A lysine on the target, bacterial glycerol-3-phosphate cytidylyltransferase, sat where the binder's first helix gave way to an acidic loop, hydrogen-bonding to the binder's backbone and pairing with one of its aspartates. The rest of the site ran from nearby loops along a helical stretch near the target's C-terminus. The binder was a 77-residue, three-helix minibinder. Every structure and effect described here was computed; none was measured.

Target sequence: MERKKIRVFTSGSFDLFHIGHLNILERSAALGDELIVGVSTDELIQHYKGMPPIIPFEQRFRIISSLKCVTKAVKQVKLTEVAQLQREDIDIVTIGDDWINKYLEGLEWMKQQPGKEVVYFPYTPDVSTTSIKKKIIESTSEIIRAALQREAELDYNWPEDQKK

Starting binder: SRKERVLRVAKNFEKDVKQFLYLYMSADDDDDEESKKKLAKLEKAQKEAAQLRKDAGKLTLREALKKMRSILDKALQ

The two are predicted to dock like this:
């Protein structure tokens, strides 16, 4: 018998959305009836990571809002805070276990609330995420190396130097 | 000229390394020690590429390309 909907919250940048992001969201959704997802603003990401995201907030927000496993996306301007968790009536927060020894106001508040829970997911990226990062490294470095090799081959016979 | 080419190639290399760092950071949502170490190597490469661009007017293209390959190789270790 389920009379009260269990609301799960998770958050992230979701820049360059891929299957690893979807897997985490589906695992979060499986813990309850509704999944509320905080999508970080460009400004929050800039502050936290030191660089803006590649995909602007409005596009990342729309992508997350469109996922079947996501009940509702909300704008996140600060890392998980009590006011947002209260506003969305959250019962469970999911987060990567790389946060297990780090302070976040909302996580500490959740741990102190009867009937509320923080669930830590294994931090180690899944195989799909690892593959994507490896492909980025391999593809980008190969392109750069090829460009350097082309410049080396052109160096000694540069037509502009020969015209002058 | 050769000097103008060295400056352009150094500028493009710095841009390419910055884009590499940016793409990696955007795909990496993790904060573990291995991710931090890889990020640090790419950040160092970006700083070295920026310094190389500043020094490019003093280098032949061959010297600059050798340094660029070294910067990239170290970033990939």
């Amino acid at each position: 018998m389920e009379r009260k909907k269990i609301r799960v919250f998770t958050s992230g940048s979701f820049d360059l959305f891929h299957i690893g992001h979807l897997n985490i969201l589906e695992r979060s959704a499986a813990l309850g009836d509704e999944l509320i997802v905080g999508v970080s603003t460009d400004e929050l990401i800039q502050h936290y990571k030191g660089m803006p995201p590649i995909i602007p907030f409005e596009q990342r927000f729309r992508i997350i809002s469109s996922l079947k496993c996501v009940t509702k996306a909300v704008k996140q301007v600060k890392l998980t805070e009590v006011a947002q968790l209260q506003r969305e009536d959250i019962d469970i927060v999911t987060i990567g276990d790389d946060w297990i020894n780090k302070y976040l106001e909302g996580l500490e508040w959740m741990k102190q609330q009867p009937g509320k829970e923080v669930v830590y997911f294994p931090y180690t990226p899944d195989v799909s995420t690892t593959s994507i990062k490896k492909k980025i490294i391999e593809s980008t470095s190969e392109i750069i190396r090829a460009a350097l090799q082309r410049e080396a081959e052109l160096d000694y016979n540069w037509p502009e130097d020969q015209k002058k | 000229s050769r000097k103008e080419r060295v400056l352009r190639v150094a500028k493009n290399f710095e841009k390419d390394v910055k884009q590499f760092l940016y793409l990696y950071m955007s795909a990496d949502d993790d904060d573990d020690e291995e991710s931090k170490k890889k990020l640090a190597k790419l950040e160092k490469a970006q700083k070295e590429a920026a310094q190389l661009r500043k020094d490019a007017g003093k280098l032949t293209l061959r010297e600059a390309l050798k340094k660029m390959r070294s910067i990239l190789d170290k970033a990939l270790q």

Each design was made from the parent sequence, meaning the best binder up to that point. All mutations were in the binder, and target residues are labelled as such.

R2K+L65K on the target: probable large impairment, with no reliable complex predicted. R2 had formed a salt bridge with target D161, and L65 had rested against target L148, E151 and A152. Lysine kept the charge at position 2 but put a new one into a packing site at 65, making L65K the likelier cause.

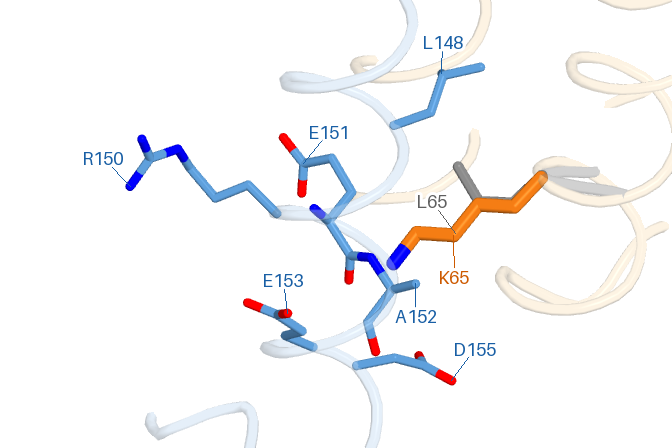
L65K overlaid on the parent's pose, with the old side chain gray, the new one orange and target residues, including L148, E151 and A152, blue. Dashes in these pictures mark polar contacts in a single prediction; some don't hold up in repeat predictions, and the text doesn't count them.

In terms of predicted binding, D29E+L72G+D73N was a long step backward from the parent sequence. D29 had hydrogen-bonded to target S13 and H21 and paired with the lysine, target K49. L72 had covered target I144 and R145, and D73 had paired with that arginine. A longer acid, a missing side chain and a lost charge could each have contributed to the uncertain docking.

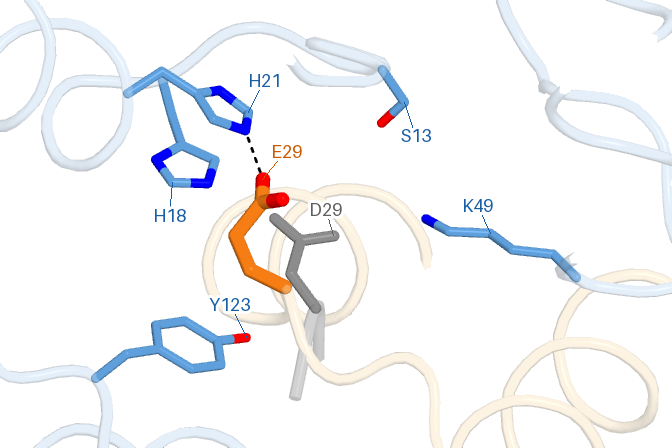
D29E among target S13, H18, H21, K49 and Y123.

Engineered into the parent sequence, D28S+L61G+L65K greatly loosened modelled binding. D28 had made a salt bridge with target K133, while L61 lay against target D155, a turn from L65. No dependable pose emerged, plausibly because helix 3 gave up two neighbouring leucines that faced the target.

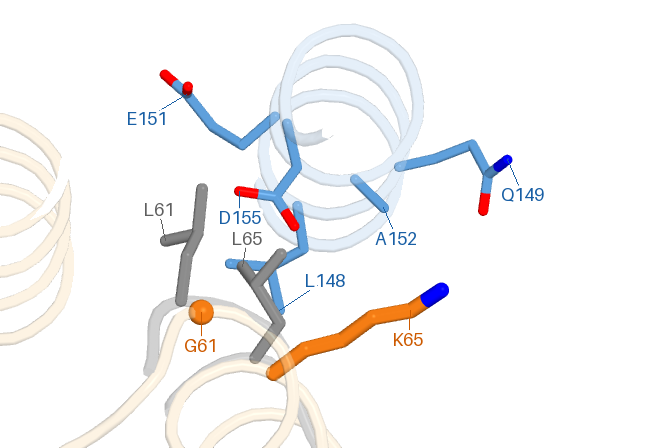
L65K and L61G overlaid on the parent's pose, near target L148, E151, A152 and D155.

R2L+F13L+L23I on the target: a severe predicted impairment that left the binder's placement uncertain. Position 2 lost the charge that had paired with target D161, and position 13 lost the ring that had covered target I144 and L148. L23 had only grazed the target, though β-branched isoleucine suits a helix less well than leucine. The three effects could not be separated.

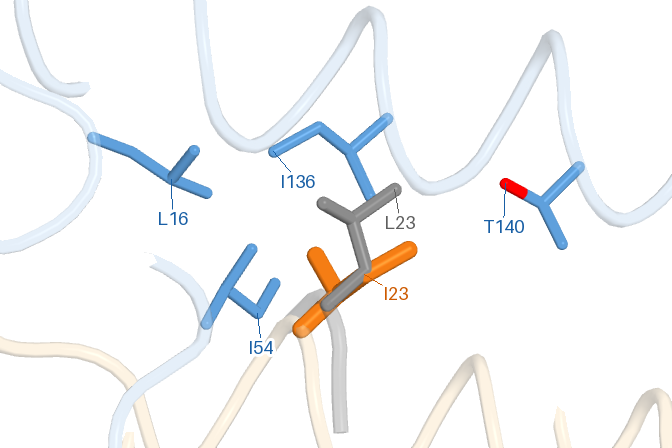
L23I overlaid on the parent's pose, beside target L16, I54, I136 and T140.

For computed binding, S1L+R5A+L23P was a major step back, yielding no trustworthy complex. S1 had merely brushed target W158, but R5 had paired with target E151 and leaned on target L154 and W158. Alanine lacks that reach and charge, and proline, with no backbone hydrogen to donate, may have distorted helix 1.

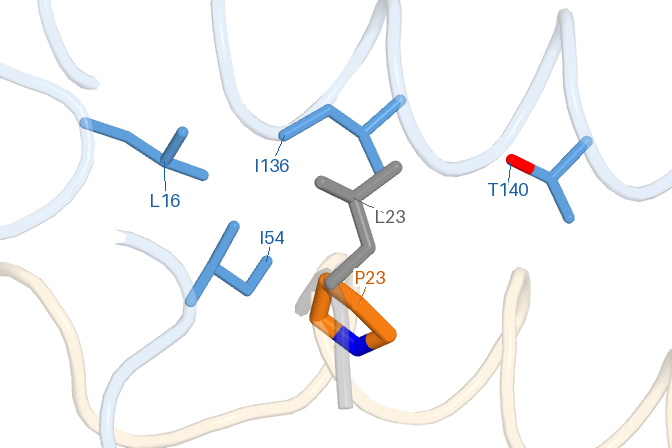
L23P overlaid on the parent's pose, beside target L16, I54, I136 and T140.

Introduced into the parent sequence, R5P+D29S sharply weakened predicted binding, and the binder found no settled position. Proline removed the salt bridge to target E151 and probably strained the start of helix 1. Serine can hydrogen-bond, but it is shorter than D29 and offered target K49 no charge.

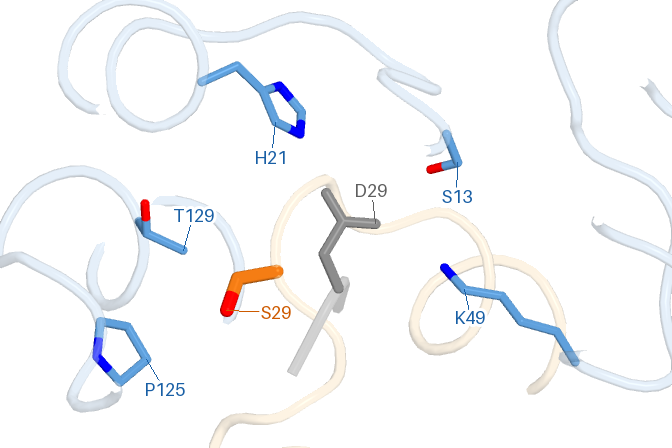
D29S overlaid on the parent's pose, near target S13, H21 and K49.

L23R+L65W+L72S on the target: heavy impairment expected, with no convincing pose. Arginine brought a charge near target L16, I54 and I136, tryptophan added bulk where L65 had fitted against target L148 and A152, and serine withdrew nonpolar cover from target I144. Any of these might have upset the packing.

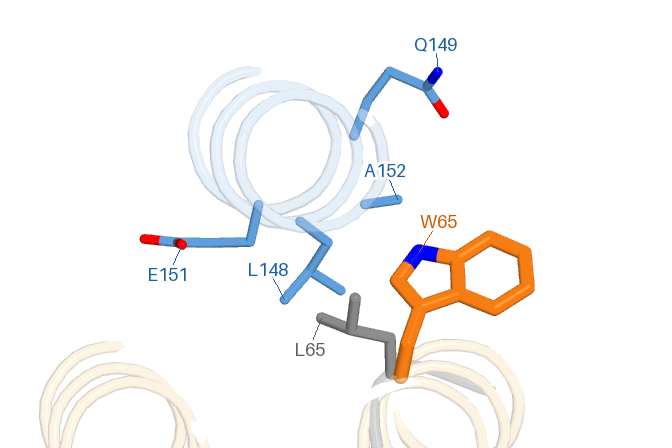
L65W overlaid on the parent's pose, beside target L148, Q149, E151 and A152.

In terms of modelled binding, D28N+L72F+L76F was neither a gain nor a loss, and the parent sequence was retained. F72 kept the leucine's contacts and added target S141 and L148, while F76 reached target I144 as well as S141. However, N28 scarcely met target K133, and hydrogen bonds from the M25 backbone to target K49 and from D29 to target S13 disappeared. Broader packing may have offset the polar losses.

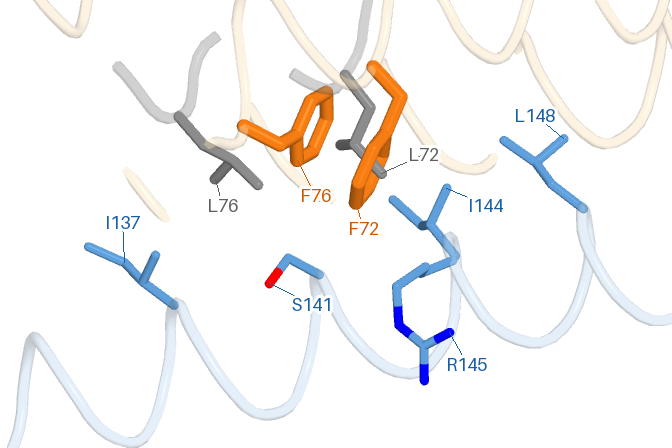
L72F and L76F against target S141, I144, R145 and L148.

Built into the parent sequence, R2V+R8Q+D16F greatly loosened predicted binding. The two arginines had formed salt bridges with target D161 and E151, respectively, and D16 had touched target I144. Phenylalanine might seem a good partner for isoleucine, but without a credible complex its effect could not be told apart from that of the lost charges.

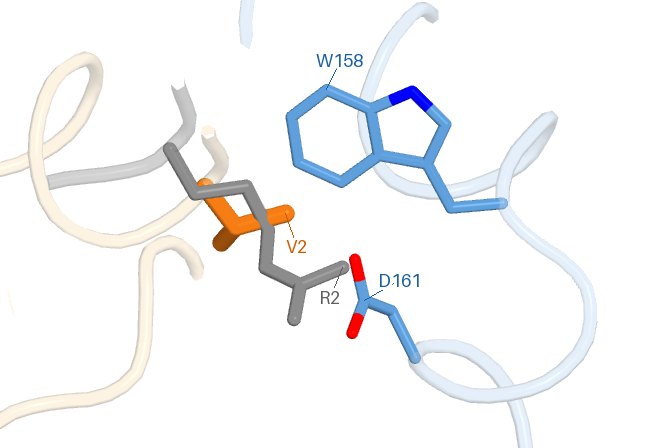
R2V beside target W158 and D161.

D29A+L72W+D73W on the target: probable large impairment, with the computed docking unresolved. Alanine could not reproduce the bonds from D29 to target S13, H21 and K49. The adjacent tryptophans replaced a packing leucine and the acid that paired with target R145, and may also have crowded that surface.

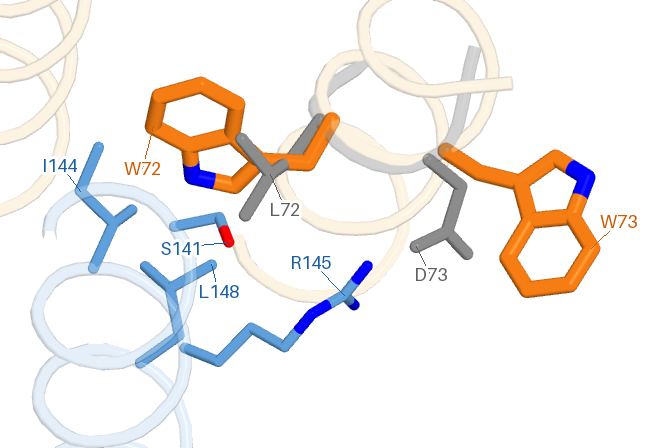
D73W and L72W overlaid on the parent's pose, near target S141, I144, R145 and L148.

As to predicted binding, L23A+S26N+S35P fell far behind the parent sequence and gave no clear pose. S26 had hydrogen-bonded to target D15 while tucked against target L16 and I54, a space perhaps too small for asparagine. L23 and S35 had hardly touched the target, but trimming one and putting proline into helix 2 could have disturbed the binder's fold.

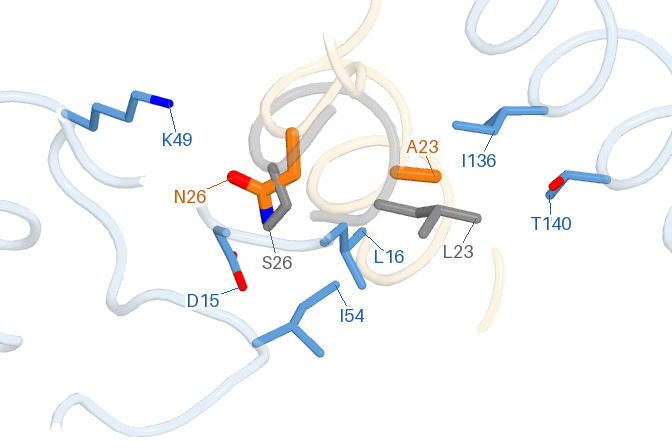
S26N and L23A overlaid on the parent's pose, near target D15, L16, I54 and I136.

Engineered into the parent sequence, F20L+D31G tightened predicted binding, and both mutations were carried forward. L20 met target I137, T140 and I144 just as the ring had. D31 had sat close to a like charge, target D98, whereas glycine only skimmed that residue and target Y123. Relief of repulsion was a reasonable explanation, although neither mutation was tried alone.

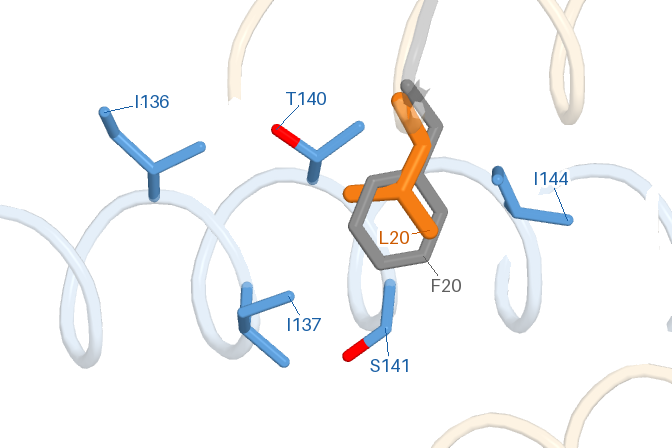
F20L against target I137, T140 and I144.

Y24F+Q46S on the target: probable wash in the predictions, so neither was kept. F24 lay against target K133 and I137 as tyrosine had, suggesting that the hydroxyl mattered little, and position 46 had no lasting target contact in either form. Elsewhere, D32 gained a salt bridge to target K133, while Y22 lost its packing against target P52 and its hydrogen bond to the backbone of target P53.

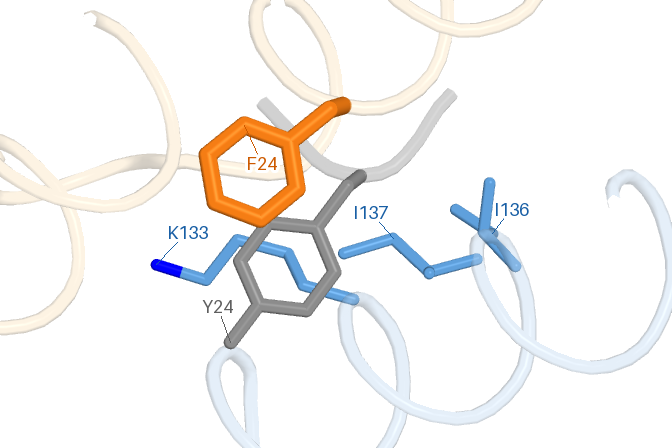
Y24F beside target K133, I136 and I137.

In terms of computed binding, D28N+A64V+L76T was an improvement and became the parent sequence. N28 exchanged the salt bridge with target K133 for a hydrogen bond and kept its backbone bond to target K49. Where L76 had touched target S141, T76 met target I137 and hydrogen-bonded to target R145. V64 stayed off the interface, and R2 gained a bond to the backbone of target D155. The new hydrogen bonds may have helped, but no mutation could be credited individually.

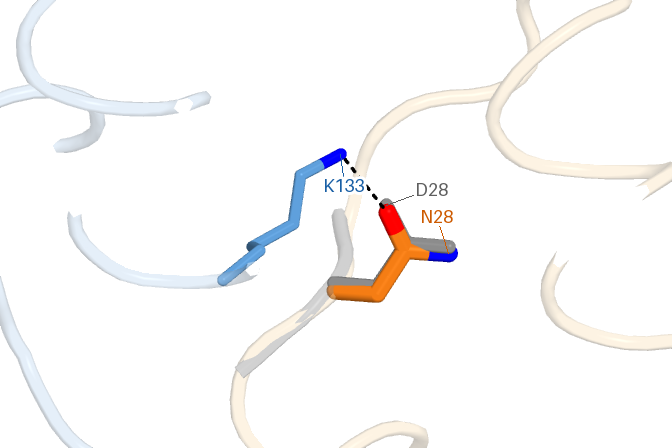
D28N beside target K133.

Added to this parent sequence, D30G+L61M+T76V loosened modelled binding. D30 had been lying against target Y123 and P125 and pairing with target K133; glycine kept only the backbone hydrogen bond to target Y123. M61 still touched target D155, and V76 still met target I137 but had no hydroxyl for target R145. D29 also lost its bonds to target S13 and K49, hinting that a more flexible loop held it less well.

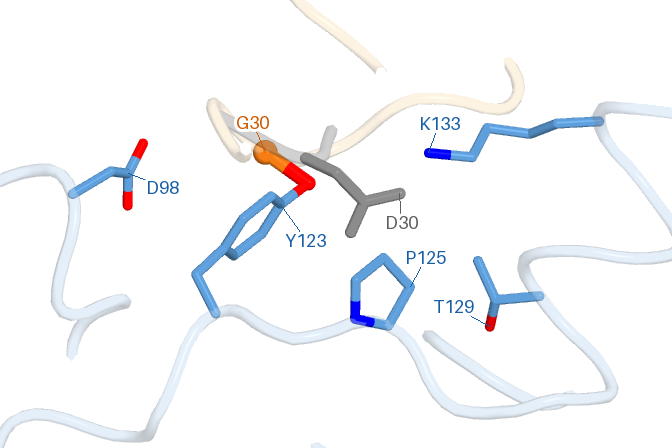
D30G near target Y123, P125 and K133.

D30H+K38F+L61N on the target: a large predicted impairment. H30 touched target Y123 but gave up the backbone bond to it, the contact with target P125 and the salt bridge to target K133. F38 met target I137 as lysine had, and N61 added a hydrogen bond to target D155. Meanwhile L65 came away from target L148 and T76 from target I137, so the cost may have been shared between the loop and helix 3.

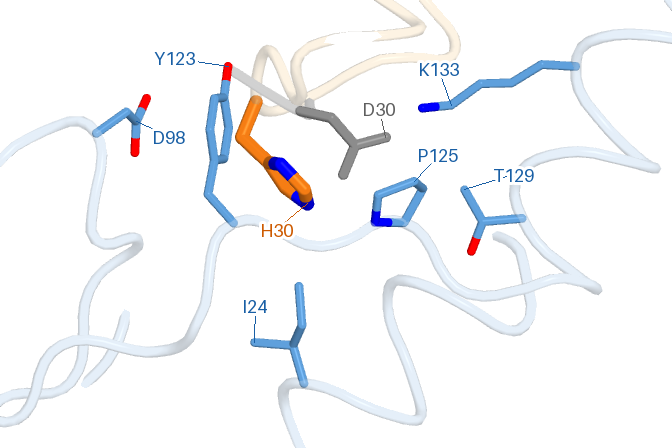
D30H near target D98, Y123, P125 and K133.

In terms of predicted binding, R2N+M25V+E43R was an improvement over the parent sequence and was kept. N2 abandoned the arginine's contacts with target D155, W158 and D161, suggesting that these were dispensable. V25 preserved methionine's packing against target K49 and M51, along with the backbone bond to that lysine. R43 just reached target K49, where glutamate had made no lasting contact. The contacts did not explain the gain.

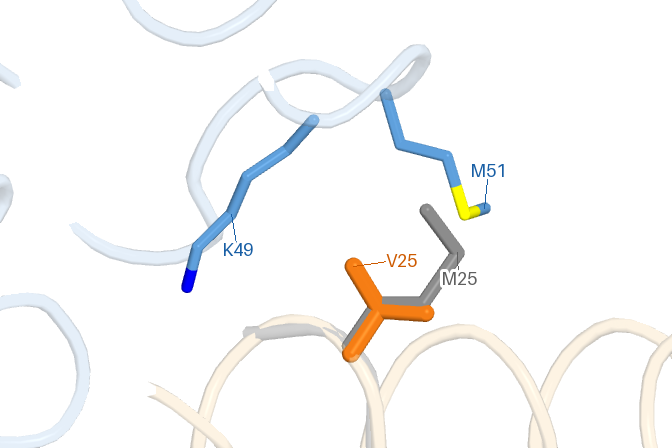
M25V beside target K49 and M51.

That design was the best overall. It carried R2N+F20L+M25V+D28N+D31G+E43R+A64V+L76T, had a confidently modelled interface, and was predicted to bind far better than the starting binder.

Final binder: SNKERVLRVAKNFEKDVKQLLYLYVSANDDGDEESKKKLAKLRKAQKEAAQLRKDAGKLTLREVLKKMRSILDKATQ

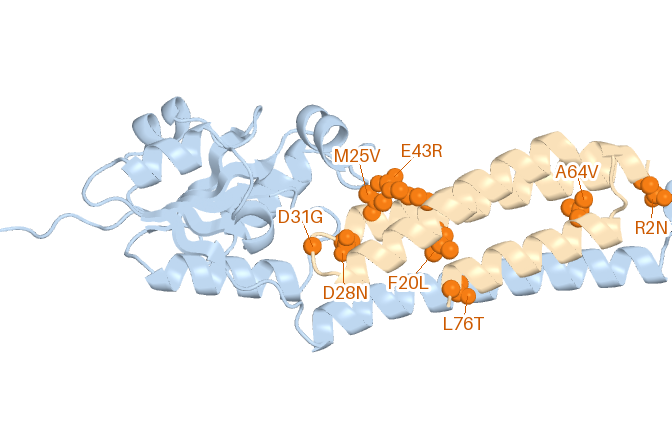
The whole final complex, with the target pale blue, the binder pale orange and side chains that differ from the start as orange spheres.

Along the target's helical stretch from I137 to A152, the predictions favored nonpolar cover from binder F13, L20, Y24, L65, M68 and L72, extended by L61 against target D155. Leucine sufficed at 20, and phenylalanine was tolerated at 24 and 72. Polar partners bordered this strip: R5 and R8 for target E151, and D73 and T76 for target R145.

Around target K49, the favored arrangement had Y22 against target M51, P52 and I54, a nonpolar residue at 25, a small hydrogen-bonding serine at 26, and asparagine or aspartate at 28. It kept aspartate at 29 for target S13, H21 and K49, and at 30 for target K133, but had no acid at 31 beside target D98.

The predictions disfavored designs that put proline in a helix, lysine or tryptophan at 65, or glycine, serine or tryptophan at 72, as well as every design that replaced L23, D29, D30 or L61. Because mutations always came in groups, each of these preferences remained an inference.